# Nanobody designs against a MIP18 family-like protein

The target is a MIP18 family-like domain-containing protein from Chloroflexota, and the sequence used here may cover just one domain of it.

Target sequence: MKTQLKERKMDEQKVIQALSQVEHPEIGSTLVDLGMVKDIQVEGDHVSLKLVLPMLGIPPAIRDYMINSLQQAVADQGVKVQVALAEMTPQERQRFFMMEQQNWKG

Starting nanobody (VHH): QVKLEESGGGLVQAGGSLRLSCAASGRTFGIFAMGWFRQTPGKERELVAAIRLLTGSGHYADSVKGRFTISRDNAKSTVYLQMNSLKPEDTAVYYCAAREGRGPYKYWGPGTQVTVSS

The site includes the target's H24–I27 loop, a loop around P54 and P59, a helix bearing I62 and Y65, and a helix bearing F96 and E100 that leads into a tail ending in W104, K105 and G106. Residues are numbered sequentially along each chain, with no antibody numbering scheme.

All structures and binding effects here are model predictions, and experiments might show something different. Every swap is made in the binder, and each design is compared with the parent, meaning the best design up to that point.

## 1. F29H/F32H

Following F29H/F32H, the complex with the target is predicted to be less stable. In the parent, these CDR1 phenylalanines both touch target Y65, with F29 also against D64 and F32 against H24, P25, E26 and I62. Histidine is smaller and more polar, so it may cover this surface less well. The variant has no reliable pose, and the parent stays.

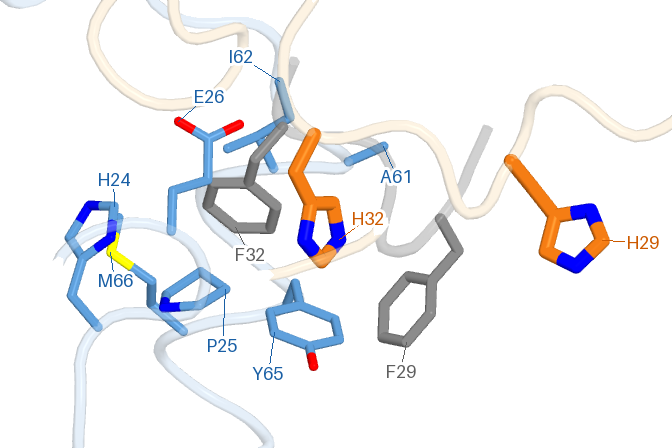
F29H/F32H near target H24, P25, E26, I62 and Y65, with old side chains in gray, new ones in orange and target residues in blue. These views use one predicted model apiece and draw its polar contacts as dashes; the text goes by what most predictions agree on, which may be fewer bonds.

## 2. L53I/R99S

The L53I/R99S variant is predicted to bind more weakly than the parent. Binder L53 in CDR2 only grazes target P59 and I62, while R99 in CDR3 forms a salt bridge with target E26. Serine cannot replace that charge, and isoleucine adds a branch near the backbone. The model cannot place the variant with confidence, and both swaps are dropped.

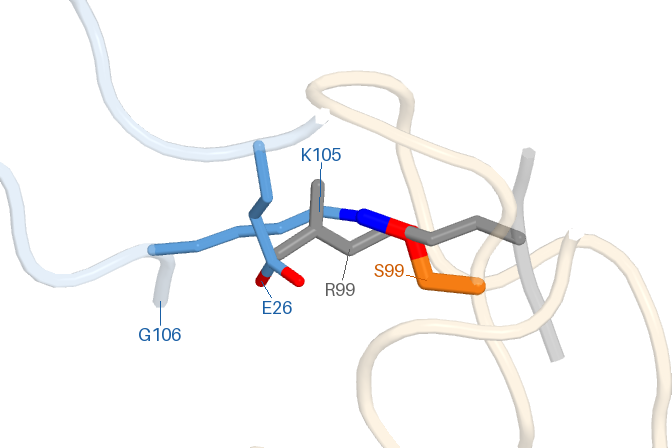
R99S with target E26, K105 and G106.

## 3. R52W/T55R

When R52W/T55R is introduced into the parent, predicted binding declines. In CDR2, R52 forms salt bridges with target E26 and E100 and lies against W104. Binder T55 sits on target F96 and F97 and hydrogen bonds to E100. Both replacements are bulky and could crowd this region, but no dependable pose shows whether they do. Neither is kept.

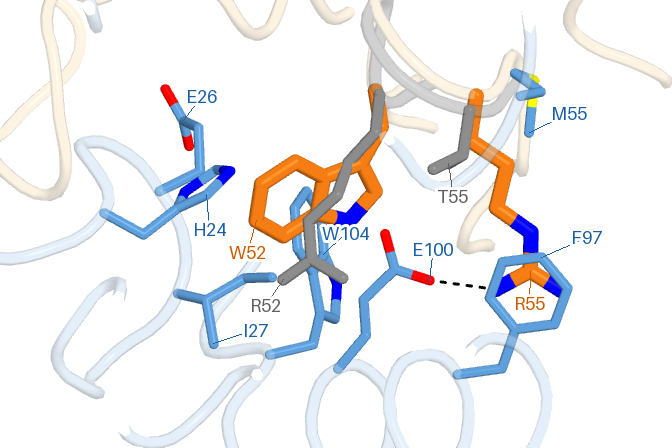
R52W/T55R among target E26, I27, M55, F97, E100 and W104.

## 4. R99N

With R99N, the modelled complex is less stable. Asparagine is too short and lacks the charge to reproduce the salt bridge from binder R99 to target E26. The pose again becomes uncertain, this time from a single swap, which suggests that the starting design leans on this arginine. R99 stays.

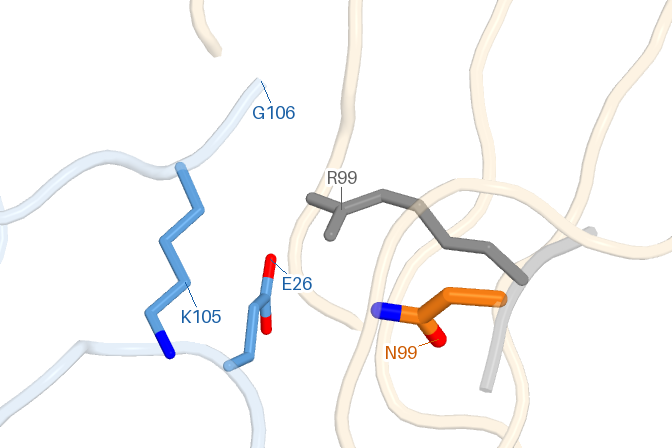
R99N beside target E26, K105 and G106.

## 5. A50S/G101K

The A50S/G101K variant is a weaker predicted binder than the parent. A50 in CDR2 brushes target W104 and G106, and G101 in CDR3 brushes target P25 and E26. A hydroxyl by the tryptophan or a charge by the proline may be unwelcome, though without a trustworthy pose this is conjecture. The parent is unchanged.

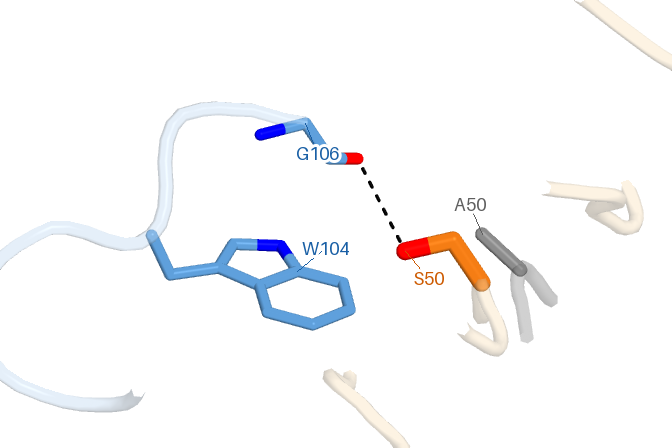
A50S next to target W104 and G106.

## 6. I51G

When I51G enters the parent, computed binding declines. Binder I51 makes only glancing contact with target W104, too little to explain the result, and the variant has no convincing pose. This position usually packs into a nanobody's own core, so glycine may loosen the base of CDR2. The swap is discarded.

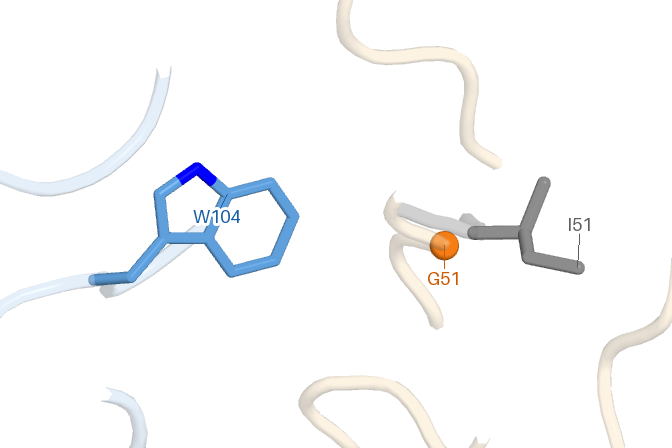
I51G with target W104.

## 7. F29Y/F32L

Following F29Y/F32L, the complex is expected to be less stable. Tyrosine preserves the ring that meets target D64 and Y65 and adds a hydroxyl, while leucine removes the ring lying between target P25 and Y65. The binder's placement becomes unreliable, and this pair alone cannot show which swap matters. Neither carries forward.

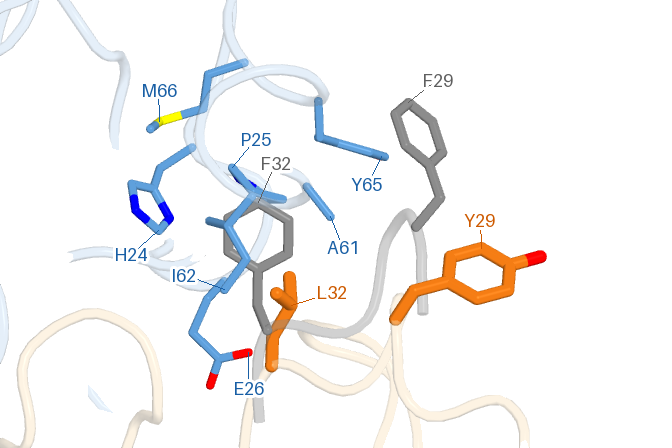
F29Y/F32L near target H24, P25, E26, I62 and Y65.

## 8. F29E

The F29E variant is modelled as a weaker binder than the parent. It exchanges the ring resting on target D64 and Y65 for a carboxylate. Lost packing and repulsion from D64 are both plausible causes, although no settled pose emerges to check them against. F29 is retained.

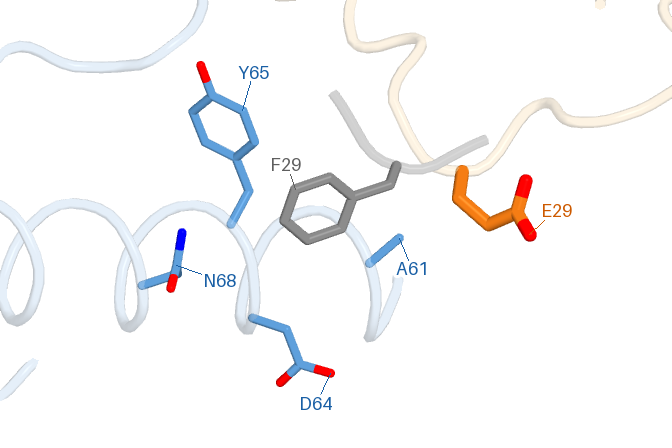
F29E beside target A61, D64, Y65 and N68.

## 9. F32L

When F32L is introduced alone, predicted binding declines and the pose is again doubtful. Leucine is hydrophobic but may lack the broad face with which binder F32 spans the target's H24–E26 loop, I62 and Y65. This swap could be enough to account for design 7, leaving the effect of F29Y unknown. The starting design remains the parent.

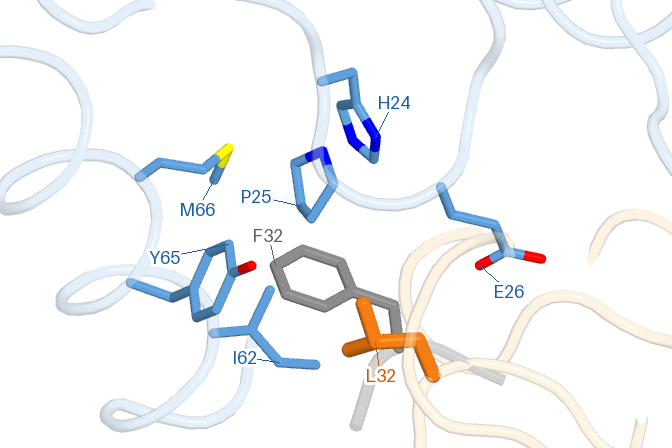
F32L among target H24, P25, E26, I62 and Y65.

## 10. L54F/G101L

Following L54F/G101L, the complex is predicted to be more stable. Binder L54 lay against target P54, I58 and I62, whereas F54 here meets target P59. Binder L101 packs against target P25 and E26, which glycine hardly reached.

The pose also shifts. Binder F29 leaves target D64 and Y65, and F32 leaves H24. In CDR2, R52 gains a hydrogen bond to the target E26 backbone, S57 reaches W104, and the G58 backbone bonds to target Q101. Added hydrophobic bulk probably helps, but the swaps cannot be credited separately. Both go into the new parent.

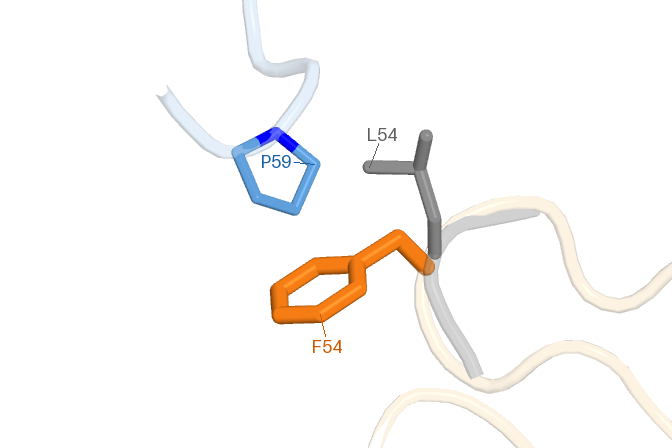
L54F by target P59, with the old binder laid onto the new pose.

## 11. I31E/R52Y

The I31E/R52Y variant is predicted to be a far stronger binder than the parent. In CDR1, I31 had no consistent target contact, and E31 only skims target A61. Binder Y52 gives up arginine's salt bridges to target E26 and E100 and its bonds to the E26 and K105 backbones. It still packs against E26, E100 and W104, adds I27 and hydrogen bonds to the E100 backbone.

Nearby, binder L47 and A50 settle against target W104, and the binder L53 backbone bonds to target E26. Binder F32 loses target I62, F54 loses P59 and S57 loses W104. The contacts suggest that a snug aromatic fit outweighs charge pairing here, though E31 may contribute. This design becomes the parent.

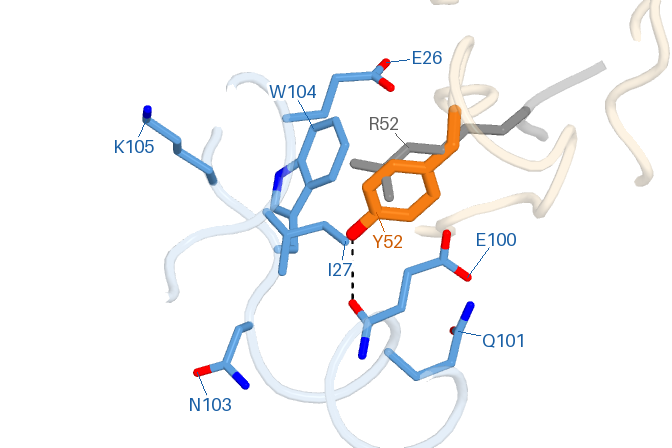
R52Y among target E26, I27, E100, W104 and K105.

## 12. Y52R/T55S

When Y52R/T55S is introduced, predicted binding declines sharply. The restored R52 touches the same target residues as tyrosine and forms a salt bridge with E100, but binder L47 loses target W104. Binder S55 keeps threonine's hydrogen bond to E100 while losing its packing against target M55, F96, F97 and E100. Polar bonds apparently do not make up for the lost packing, though either swap could drive the decline. Y52 and T55 stay.

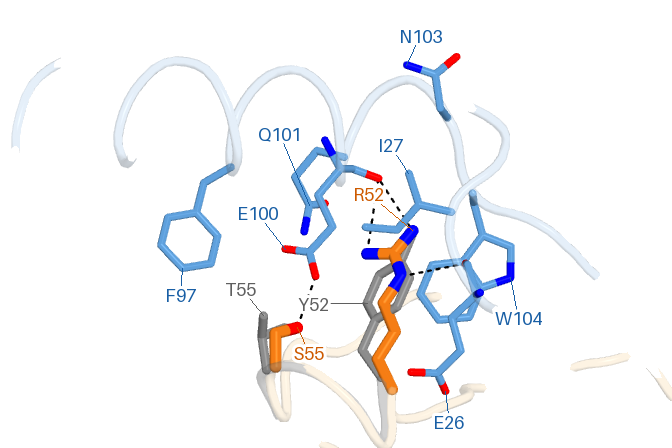
Y52R/T55S with target E26, I27, F97, E100 and W104.

## 13. G58D

Following G58D, the computed complex is less stable. The aspartate in CDR2 keeps glycine's backbone bond to target Q101 and adds a side-chain bond to it. Binder R99 also gains a salt bridge with target E26, and R102 reaches P25. However, binder L47 loses target W104, Y52 loses its bond to the E100 backbone, and F54 loses target L53. The new side chain may nudge CDR2 out of position, and it is not kept.

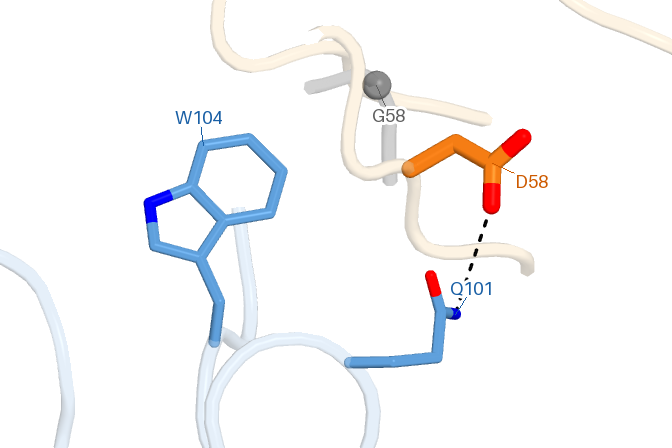
G58D beside target Q101 and W104.

## 14. L53N

The L53N variant is expected to bind more weakly than the parent. Binder N53 preserves the backbone bond to target E26 but touches I62 in place of P59, putting a polar amide against a nonpolar surface. Binder F54 loses target L53, and L101 loses I62. Binder R102 trades its hydrogen bond to target Y65 for a salt bridge with E23, and Y105 meets target G106. The hydrophobic losses seem to outweigh these gains, so leucine stays.

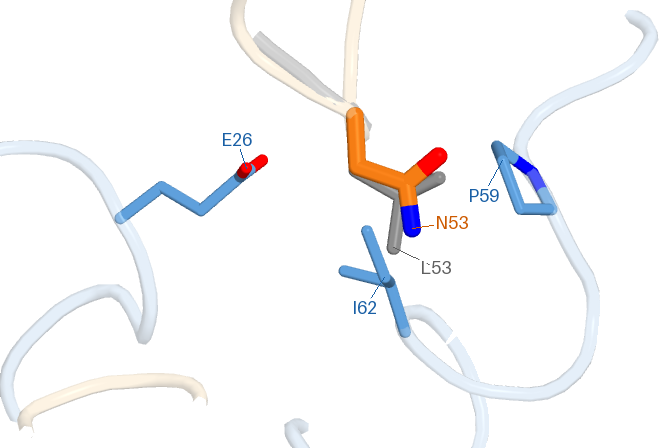
L53N near target E26, P59 and I62.

## 15. R102K

When R102K is introduced, modelled binding holds about steady. In CDR3, R102 packs against target Y65 and hydrogen bonds to it. Lysine loses the bond, keeps the packing and reaches target P25, while binder R99 gains a bond to the target G106 backbone. These changes may offset one another, or the bond to Y65 may be worth little. The parent keeps R102.

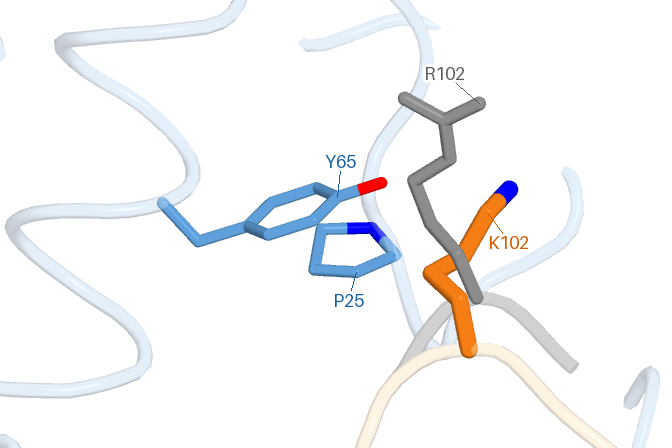
R102K with target P25 and Y65.

## 16. L53H/H59Y

Following L53H/H59Y, the complex is predicted to be much less stable. Binder H53 makes no lasting contact, forfeiting leucine's packing on target P59 and the backbone bond to E26. Binder H59 lay against target W104, but Y59 meets Q94 instead, and F54 loses target L53. CDR2 appears to be displaced, and either ring could be responsible. Both swaps are dropped.

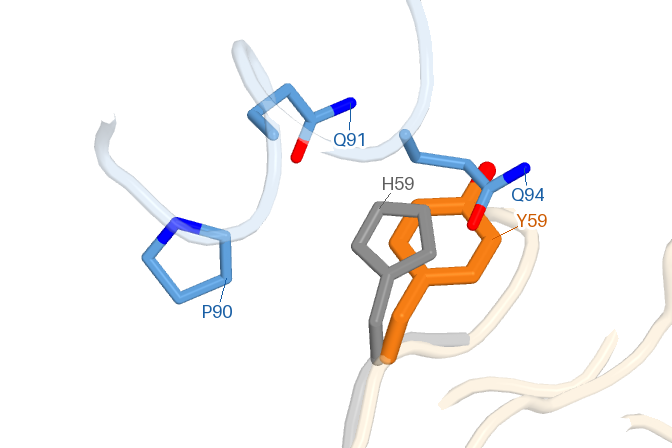
H59Y near target P90, Q91 and Q94, with the old binder laid onto the new pose.

## 17. A33L

The A33L variant is a far weaker predicted binder than the parent. A33 in CDR1 makes only light contact with target E26, but that need not mean there is room to spare. Leucine may crowd E26 or the neighboring binder loops, though the model finds no credible pose to confirm a clash. A33 stays.

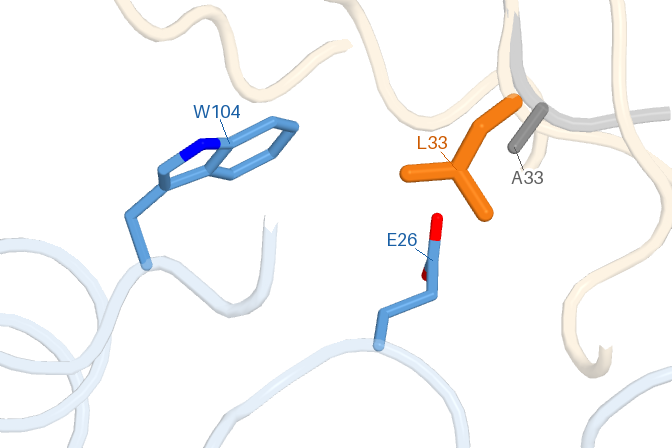
A33L near target E26 and W104, with the variant laid onto the parent's pose.

## 18. R102S

When R102S is introduced, predicted binding improves. Serine still touches target Y65 but loses arginine's hydrogen bond to it, and binder R99 gains a bond to the target P25 backbone. Since lysine made little difference here, removing a long, charged side chain may be what lets CDR3 settle. The contacts give only a partial explanation. R102S joins the parent.

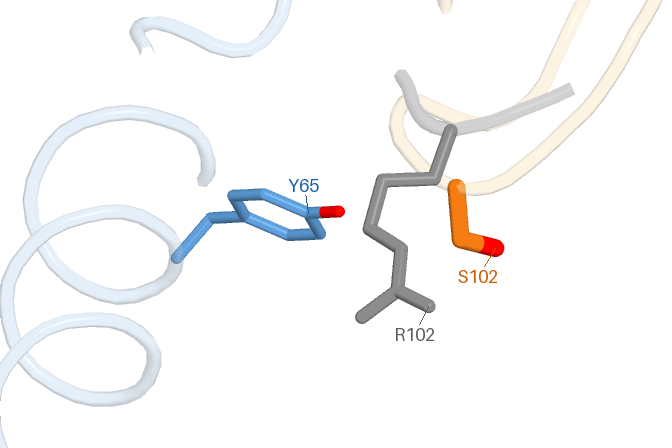
R102S beside target Y65.

## 19. A50P

Following A50P, the modelled complex is more stable. Proline keeps alanine's packing against target W104 and extends it to G106. Binder Y52 now bonds to the backbones of target E26 and K105 instead of E100, while binder H59 gains a hydrogen bond to E100. The rigid, nonpolar ring probably fills space by the target's tail and may steady the start of CDR2. The swap is kept.

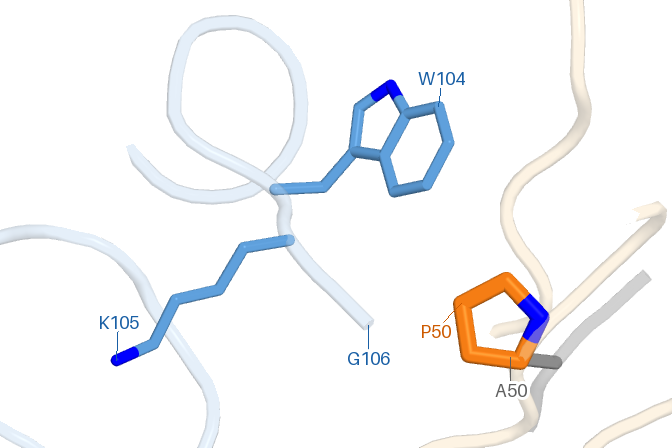
A50P with target W104, K105 and G106.

## The resulting binder

Design 19 is the best overall and carries I31E/A50P/R52Y/L54F/G101L/R102S. It is predicted to bind far better than the starting nanobody, and its interface is modelled with confidence.

Final sequence: QVKLEESGGGLVQAGGSLRLSCAASGRTFGEFAMGWFRQTPGKERELVAPIYLFTGSGHYADSVKGRFTISRDNAKSTVYLQMNSLKPEDTAVYYCAARELSGPYKYWGPGTQVTVSS

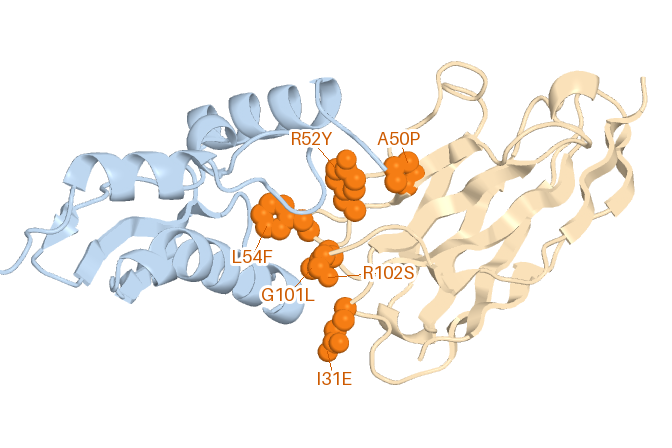
The whole final complex, with the target in pale blue, the binder in pale orange and side chains that differ from the start as orange spheres.

## What this target wants from a binder

The predictions favor an interface built on CDR2, with aromatic side chains at binder positions 52 and 54, although each arrived alongside another swap. In the final model, Y52 fits among target E26, I27, E100 and W104. F54 fills a largely hydrophobic pocket lined by target H24, M36, L53, P54, I58, I62, M66 and F96.

Around them, the models prefer nonpolar packing supported by hydrogen bonds. Binder L53 covers target P59 and I62, and the backbones of binder L53 and F54 bond to target E26. Binder T55 packs against target M55, F96 and F97 and joins S57 and H59 in bonding to E100. Framework L47, together with P50 and H59, surrounds target W104.

In CDR3, the favored set is a hydrophobic L101 against target P25, E26, I62 and Y65, a small S102 next to Y65, and R99 reaching the target P25 and G106 backbones.

The predictions argue against bulk at binder position 33, glycine at 51, a polar residue at 53 and aspartate at 58. Replacing F29, F32 or R99 also lowers predicted binding, but only the starting design was tested this way, and neither phenylalanine is among the final model's main contacts. Despite the target's exposed glutamates, designs that gain a salt bridge while losing packing fare worse, so the predictions favor close fit over added charge.